# Nanobody design against a ParA family protein

A binder at this site has to cover greasy side chains spread over helices, strands and loops while accommodating the charged residues around them. Burying hydrophobic surface generally favors binding, but burying an unpaired charge is costly.

The target is a ParA family protein from Betaproteobacteria: MFTITVVSTKGGVGKTTLAANLGGLLRDIGLRVLLIDADVQPSLTRYYALEHEAPHGLTQLIRSGVLSPDCISHCQLPPASYDGKLDKMPQSLGGVLHLVRSDTRDGKLQDWMSSRMALDMLMRLNMPLKHPSVTSAYDVVLIDTQGAIGHLQDAAVNAADQLLVPVSPDIVSAREFLDGLCCTKPVR

The starting nanobody is: QVQLQESGGGLVQPGGSLRLSCSASGSISSLLAVGWYRQALGKQRELVANIVFGRIINYIDSVKGRFTISRDNAKNMVYLQMNSLKPEDTAVYFCNAKKLVPGSSLSYRDYWGQGTQVTVSS

The predicted pose of the binder on its target:
């Protein structure tokens, strides 16, 4: 399983659109993809329609330290985008797009995290994602982060095998990521 | 433009082994994904194994522990080592490459070989 965190130093650079489109792309090539919307603004959560909406999301995952099925929603793929090519991909081959929804807009999760030890909060995504029940179910995890410095962003960065920092919508940024030129976990 | 040519298919008995090779006409190190698909008679083409971002190796459950995908970037070769072959593995095997295209949204172009027949007789 490979975990990618999409990080932006400035808002409005297409971070959520890149995360959603990359998730869709990886699913289309047959991968089992988990999206985690770790942003206060639930833009990734609203990007895809859901065929199954779990009763919980990001808050339960962070507070419990367990990624249970009750935190995992299932994305619905748009029918019009499948009018020939995606309808030919067998659903039994494990190609999925799942989502941990953002539910942090009220600030209660951030307040809860700020009252706790930073070292423990740093592990609140990394540890549950390394559990065998998760690593056996997914090929890629994509984490969309909030734009603000804090424990939630730090946890998302610490969980990543690689960071994706969108500086341009062009192929140069995507190619540099693919070539592994940004193999470090820079905090900007 | 990426041209792909498969080799190494053939007839084998159950429990036997084959190694498929795919030659690419261009650099494979910058590709989004390289992989193997198969199509049994009367069935849809299915993913068998791929290497994504040059790092993420994936297999369908039915071939895990029996098949190994690899690549040689210097030779622009992709390999599929198939061990413990079963009659259910009988199919035409296709090499695939996905190349990321420039743009404001992520998109890719597929390149396919002509396929190589693998037949596992019982």
């Amino acid at each position: 399983m490979f975990t990618i965190t999409v990080v932006s130093t400035k808002g409005g650079v297409g971070k959520t659109t890149l995360a959603a489109n990359l998730g869709g792309l990886l699913r289309d090539i047959g991968l089992r993809v988990l999206l985690i919307d770790a942003d206060v603004q639930p833009s990734l959560t609203r990007y895809y329609a859901l065929e199954h909406e779990a009763p919980h999301g990001l808050t339960q995952l962070i507070r419990s330290g367990v990624l249970s099925p009750d935190c995992i929603s299932h994305c619905q793929l748009p029918p019009a985008s499948y009018d020939g090519k995606l309808d030919k991909m067998p659903q039994s081959l494990g190609g999925v797009l799942h989502l941990v929804r953002s539910d942090t807009r009220d600030g209660k999760l951030q307040d809860w995290m700020s009252s706790r030890m930073a070292l423990d909060m740093l592990m609140r995504l990394n540890m549950p994602l390394k559990h065998p029940s998760v690593t056996s179910a997914y090929d890629v995890v994509l984490i969309d982060t909030q734009g603000a410095i804090g424990h939630l962003q730090d946890a998302a960065v610490n969980a990543a095998d690689q960071l994706l920092v969108p500086v341009s919508p062009d192929i140069v940024s995507a190619r540099e990521f693919l070539d592994g030129l940004c193999c470090t976990k820079p905090v900007r | 433009q990426v041209q792909l040519q498969e080799s190494g298919g053939g007839l084998v008995q159950p429990g036997g082994s084959l190694r498929l090779s795919c030659s690419a006409s261009g650099s494979i190190s910058s590709l989004l994904a390289v992989g193997w698909y198969r199509q049994a008679l009367g069935k849809q083409r299915e993913l068998v194994a791929n290497i994504v971002f040059g790092r993420i190796i994936n297999y369908i459950d039915s071939v895990k522990g029996r098949f190994t995908i690899s690549r040689d970037n210097a030779k622009n070769m992709v390999y599929l080592q198939m061990n413990s072959l079963k009659p259910e593995d009988t199919a035409v095997y296709f090499c695939n490459a996905k190349k990321l295209v420039p743009g404001s949204s992520l998109s890719y172009r597929d390149y396919w070989g002509q396929g190589t027949q693998v037949t596992v007789s019982s």

Numbering is sequential along each chain, with no antibody scheme. Every complex here is a model, and every binding outcome is a prediction drawn from such models. Each candidate makes replacements in the running best, initially the starting nanobody.

## CDR2, CDR3 and the target's helices

G54→Q replaces a CDR2 glycine with no steady target contact. Benchmarked against the running best, the variant ranks about equally for predicted binding and is not kept. The pose shifts, and glutamine lies against target C182, hydrogen bonding to its backbone. Binder F53 trades target F177 for L181, so gains and losses may cancel.

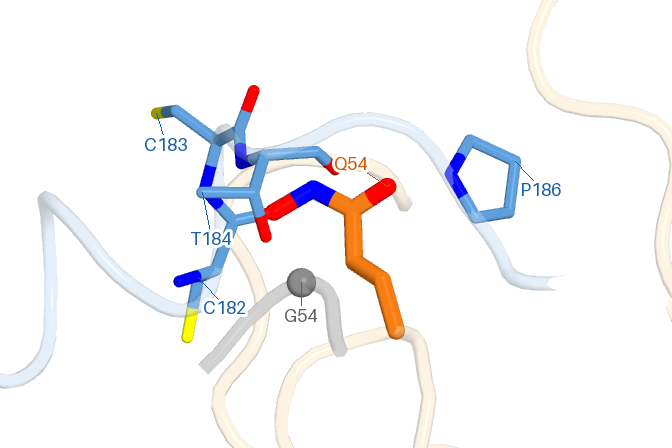
G54→Q near target C182, C183, T184 and P186, with the old side chain gray, the new one orange and target residues blue. Each close-up shows one of several predicted models, with close polar atoms joined by dashes; only those that persist from model to model count as bonds in the text.

P102→A replaces a CDR3 proline that also lacks steady contact. Carrying it, the binder is essentially unchanged in predicted binding, and proline stays. Alanine only grazes target I171 in a shifted pose, probably burying too little to matter.

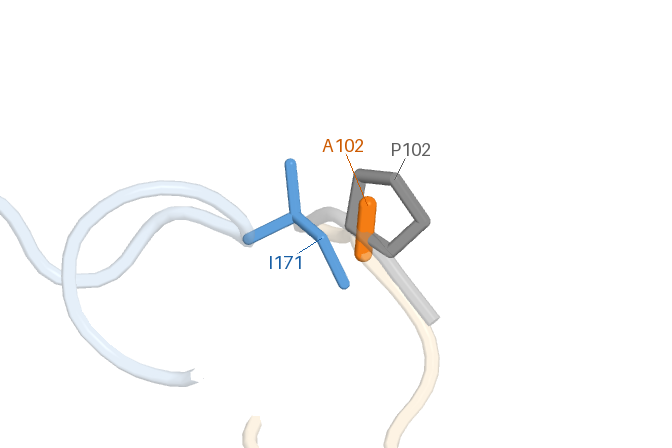
P102→A beside target I171.

F53→L + G54→Q pairs the glycine replacement with one at a CDR2 phenylalanine that touches target L22, L26, F177 and L178. The resulting binder is predicted to be tighter and becomes the running best. In a shifted pose, L53 meets target L26 and L181, and Q54 meets C182. Binder I56 also gains target L31, and binder L100 gains F177. The smaller leucine may let the loops settle better. Glutamine alone made no difference, but leucine is untested alone, so the gain could need both.

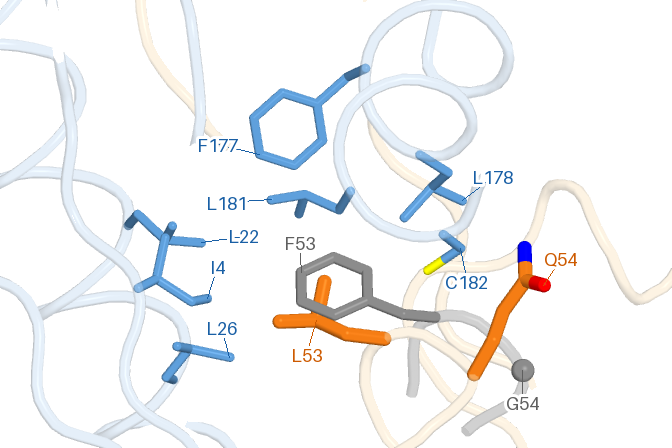
F53→L + G54→Q among target L22, L26, F177, L178, L181 and C182.

## The strand patch and the CDR3 loop

I56→G removes a CDR2 side chain resting on target F2, in a strand, and L31, in a loop. The change seems to hurt predicted binding badly and is dropped. Glycine holds no steady contact, and the pose shifts. It probably leaves the hydrophobic patch uncovered while making the backbone more flexible.

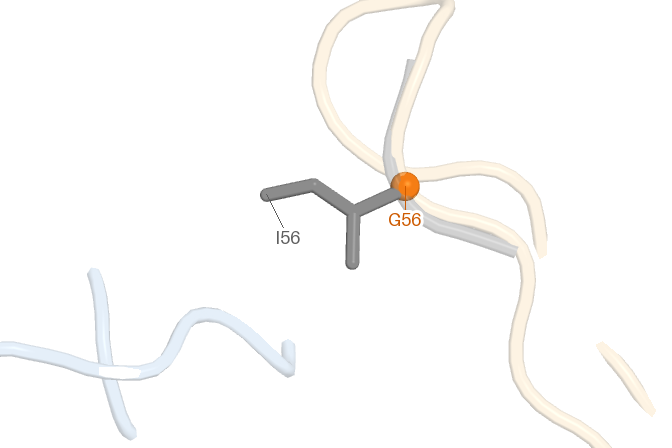
I56→G, with the old binder laid onto the new pose.

R55→T + L100→Y replaces a CDR2 arginine touching target F2 and a CDR3 leucine touching target A174 and F177. Grafting both onto the running best greatly loosens its predicted grip, and neither is kept. The complex cannot be modeled with confidence, so contacts offer no explanation. Threonine may be too short or tyrosine too bulky, but the effects cannot be separated.

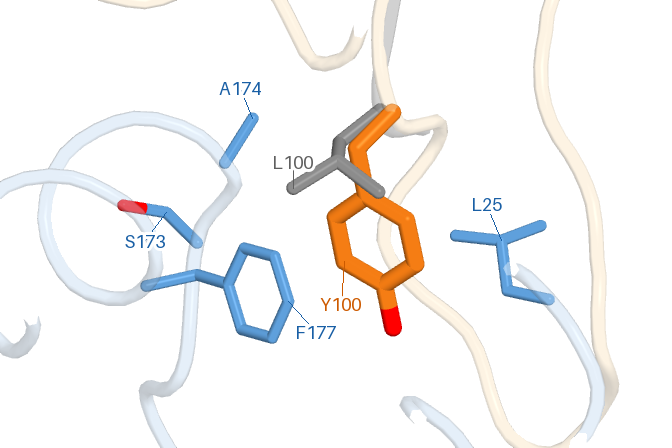
L100→Y near target L25, S173, A174 and F177.

S104→D replaces a CDR3 serine that brushes target D170. Against the running best, this candidate ranks lower for predicted binding and is set aside. Aspartate only skims target I171, the pose shifts, and binder L100 loses target A174 and F177. Repulsion between the new carboxylate and D170 is a plausible cause.

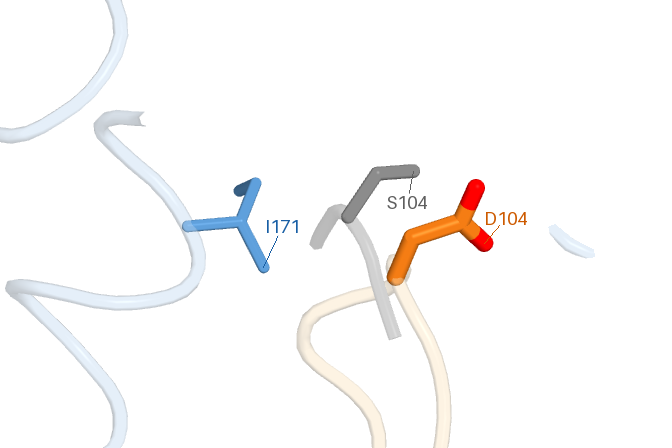
S104→D beside target I171, with the old binder laid onto the new pose.

## CDR2 against the target's loops

N58→K replaces a CDR2 asparagine in faint contact with target L31 and D139. With it, the binder is improved in predicted binding and becomes the running best. Lysine lies along L31 and forms a salt bridge with D139. Its hydrocarbon stem and charged tip suit this mixed surface, apparently outweighing the like charge of nearby target R32.

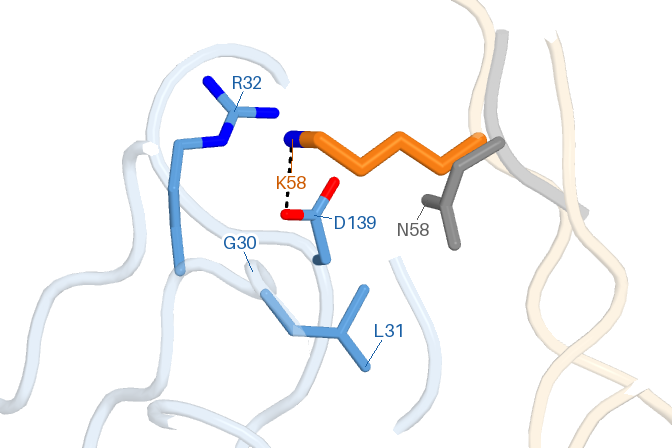
N58→K with target G30, L31, R32 and D139.

I56→H replaces the isoleucine, which now touches target F2, L31 and V140. This candidate is predicted to be a far looser binder and is discarded. Histidine keeps L31 and reaches D139 but gives up F2 and V140. As the pose shifts, binder L53, R55 and K58 lose contacts too. Taken with the glycine result, this suggests that the patch needs a nonpolar side chain shaped much like isoleucine.

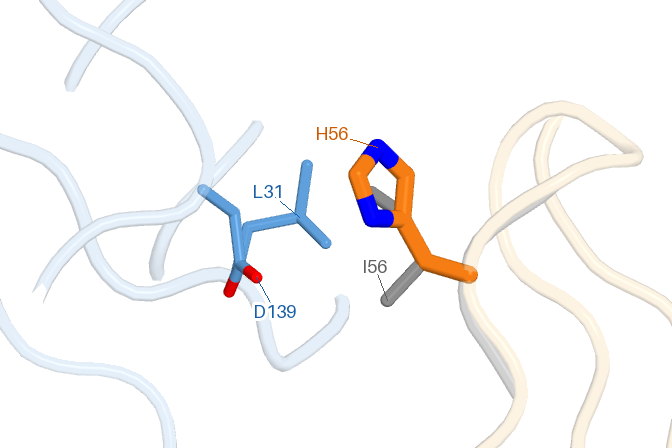
I56→H near target L31 and D139, with the old binder laid onto the new pose.

## The rim and the helical face

D110→N neutralizes a CDR3 aspartate that touches target L86. The change seems to do little to predicted binding and is not retained. Asparagine meets target D87 and hydrogen bonds to its backbone, while binder W112 gains target M89 and binder L53 loses L181. A bond at the rim competes with water and may be worth little.

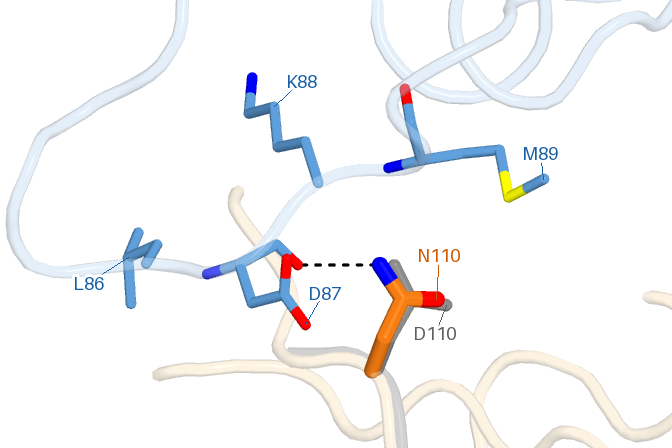
D110→N near target L86, D87, K88 and M89.

L100→M replaces the CDR3 leucine lying against target A174 and F177. Grafted onto the running best, it leaves the predicted grip about the same, so leucine stays. Methionine touches the same residues, suggesting that either of these similarly sized nonpolar chains can cover the spot.

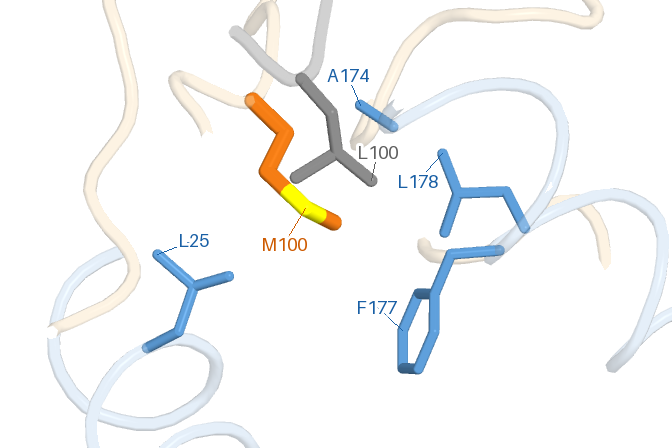
L100→M with target L25, A174, F177 and L178.

R55→Y replaces the CDR2 arginine beside target F2. The variant ranks level with the running best for predicted binding and is not carried forward. Tyrosine keeps the F2 contact, while binder L53 gains target L178 and binder L100 loses F177. The ring seems able to stand in for arginine's long stem, so the charge looks dispensable.

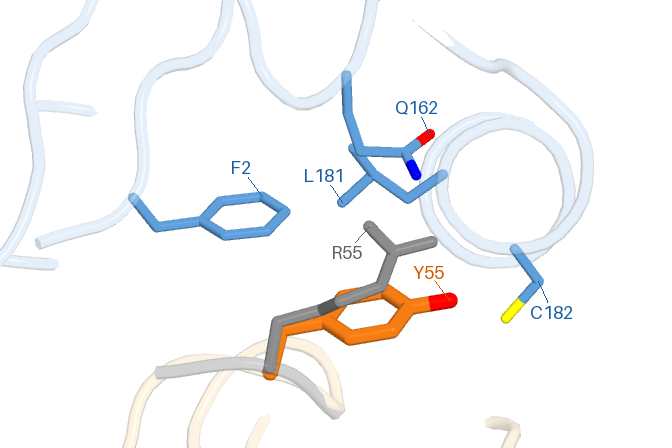
R55→Y with target F2, Q162, L181 and C182.

S104→A replaces the CDR3 serine, which has no steady contact in the running best. Carrying alanine, the binder is about unchanged in predicted binding, and serine stays. The pose shifts, with alanine lightly touching target N21, P169 and D170. The hydroxyl appears unnecessary, so aspartate's penalty probably comes from its charge or size.

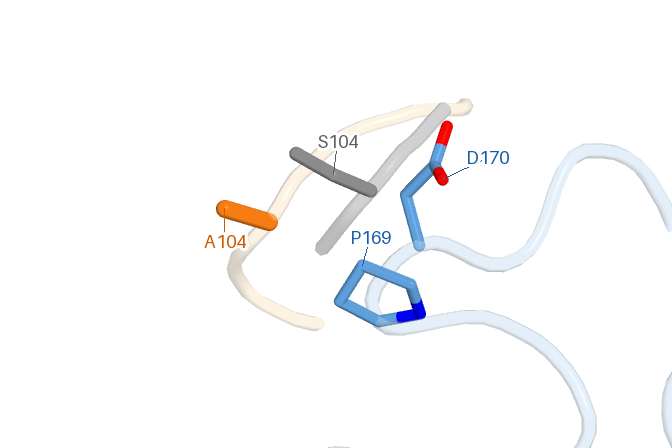
S104→A beside target P169 and D170.

## The CDR3 tip and the CDR2 turn

P102→A returns, now alongside binder L53, Q54 and K58, with the proline still making no steady contact. The result is a tighter predicted binder, which becomes the running best. Alanine now sits against target I171. In the shifted pose, binder Q54 gains target L181 and a hydrogen bond to the backbone of L178, although binder L53 loses L181 and binder L100 loses F177. Removing proline's constraint may let CDR3 settle. The same replacement was neutral earlier, so its value seems to depend on the rest of the interface.

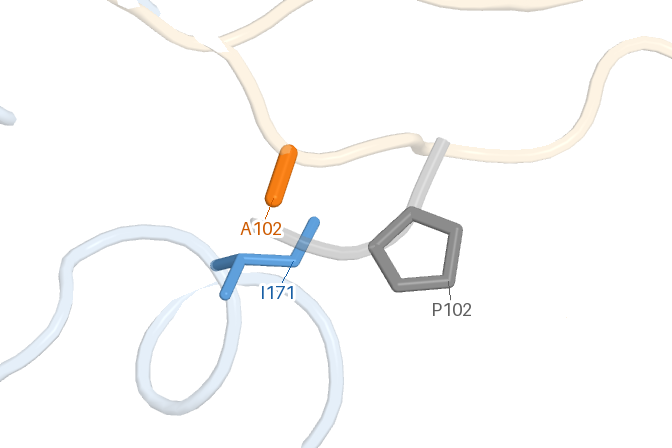
P102→A with target I171.

L53→P + L106→D replaces a CDR2 leucine touching target L26 and a CDR3 leucine nestled among target N21, L22, D170, I171 and A174. The pair seems to hurt predicted binding severely and is dropped. The binder takes a different pose, with proline against target F177 and L178 and aspartate making no steady contact. A carboxylate is poorly suited to a largely greasy pocket beside D170, and proline may distort CDR2. Either could be responsible.

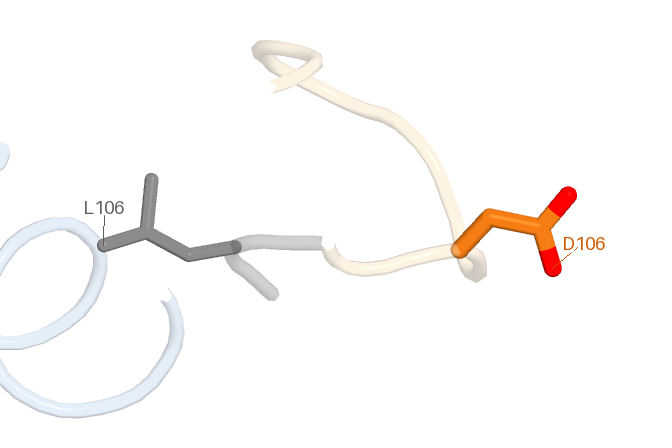
L106→D, with the old binder laid onto the new pose.

S105→T + S107→A replaces CDR3 serines that graze target N21 and L25, respectively. Grafting them onto the running best loosens its predicted grip, and both serines stay. Threonine has no steady contact, and alanine still just brushes L25. The pose shifts, and binder R55 and L100 lose hydrogen bonds with target L181 and R175. The serines may help shape the loop, but local contacts do not explain the loss.

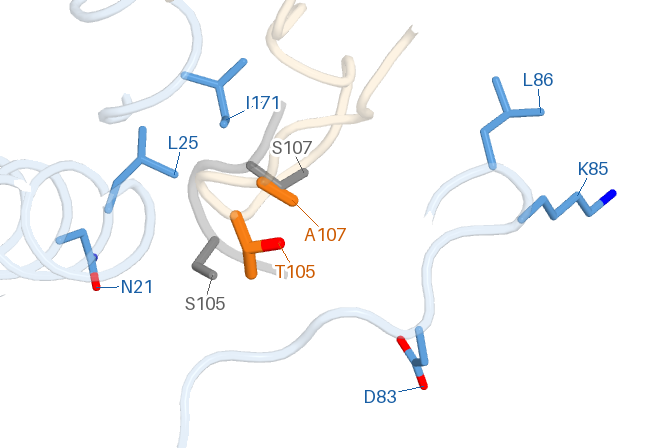
S105→T + S107→A near target N21, L25, L86 and I171.

## The whole interface

The best design carries F53→L + G54→Q + N58→K + P102→A. Its interface is modeled with confidence, and its predicted binding is far better than that of the starting nanobody.

Its sequence is: QVQLQESGGGLVQPGGSLRLSCSASGSISSLLAVGWYRQALGKQRELVANIVLQRIIKYIDSVKGRFTISRDNAKNMVYLQMNSLKPEDTAVYFCNAKKLVAGSSLSYRDYWGQGTQVTVSS

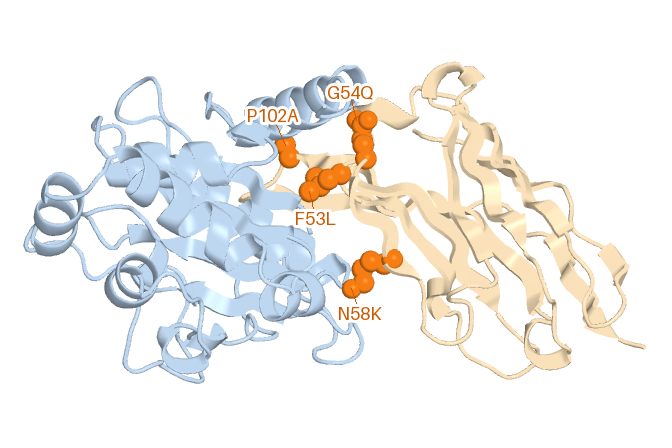
The final complex, with the target pale blue, the binder pale orange and side chains that differ from the start as orange spheres.

The predictions favor nonpolar coverage from both loops. In CDR2, isoleucine at 56 covers target F2, L31 and V140, and leucine at 53 meets L26, paired with glutamine at 54 for the backbone of L178. Lysine at 58 spans target L31 and pairs with D139, while 55 accepts arginine or tyrosine against F2.

In CDR3, the models accept leucine or methionine at 100 and, with this CDR2, favor alanine at 102 against target I171. Binder L106 fills the pocket between target L22 and A174. Binder L32, V52 and Y108 together cover target L25 and I29, though these positions are untested.

The predictions disfavor glycine or histidine at binder position 56 and aspartate at 104. They also disfavor R55→T + L100→Y, L53→P + L106→D and S105→T + S107→A, each judged only as a pair. An added hydrogen bond at the rim is not expected to improve binding by itself.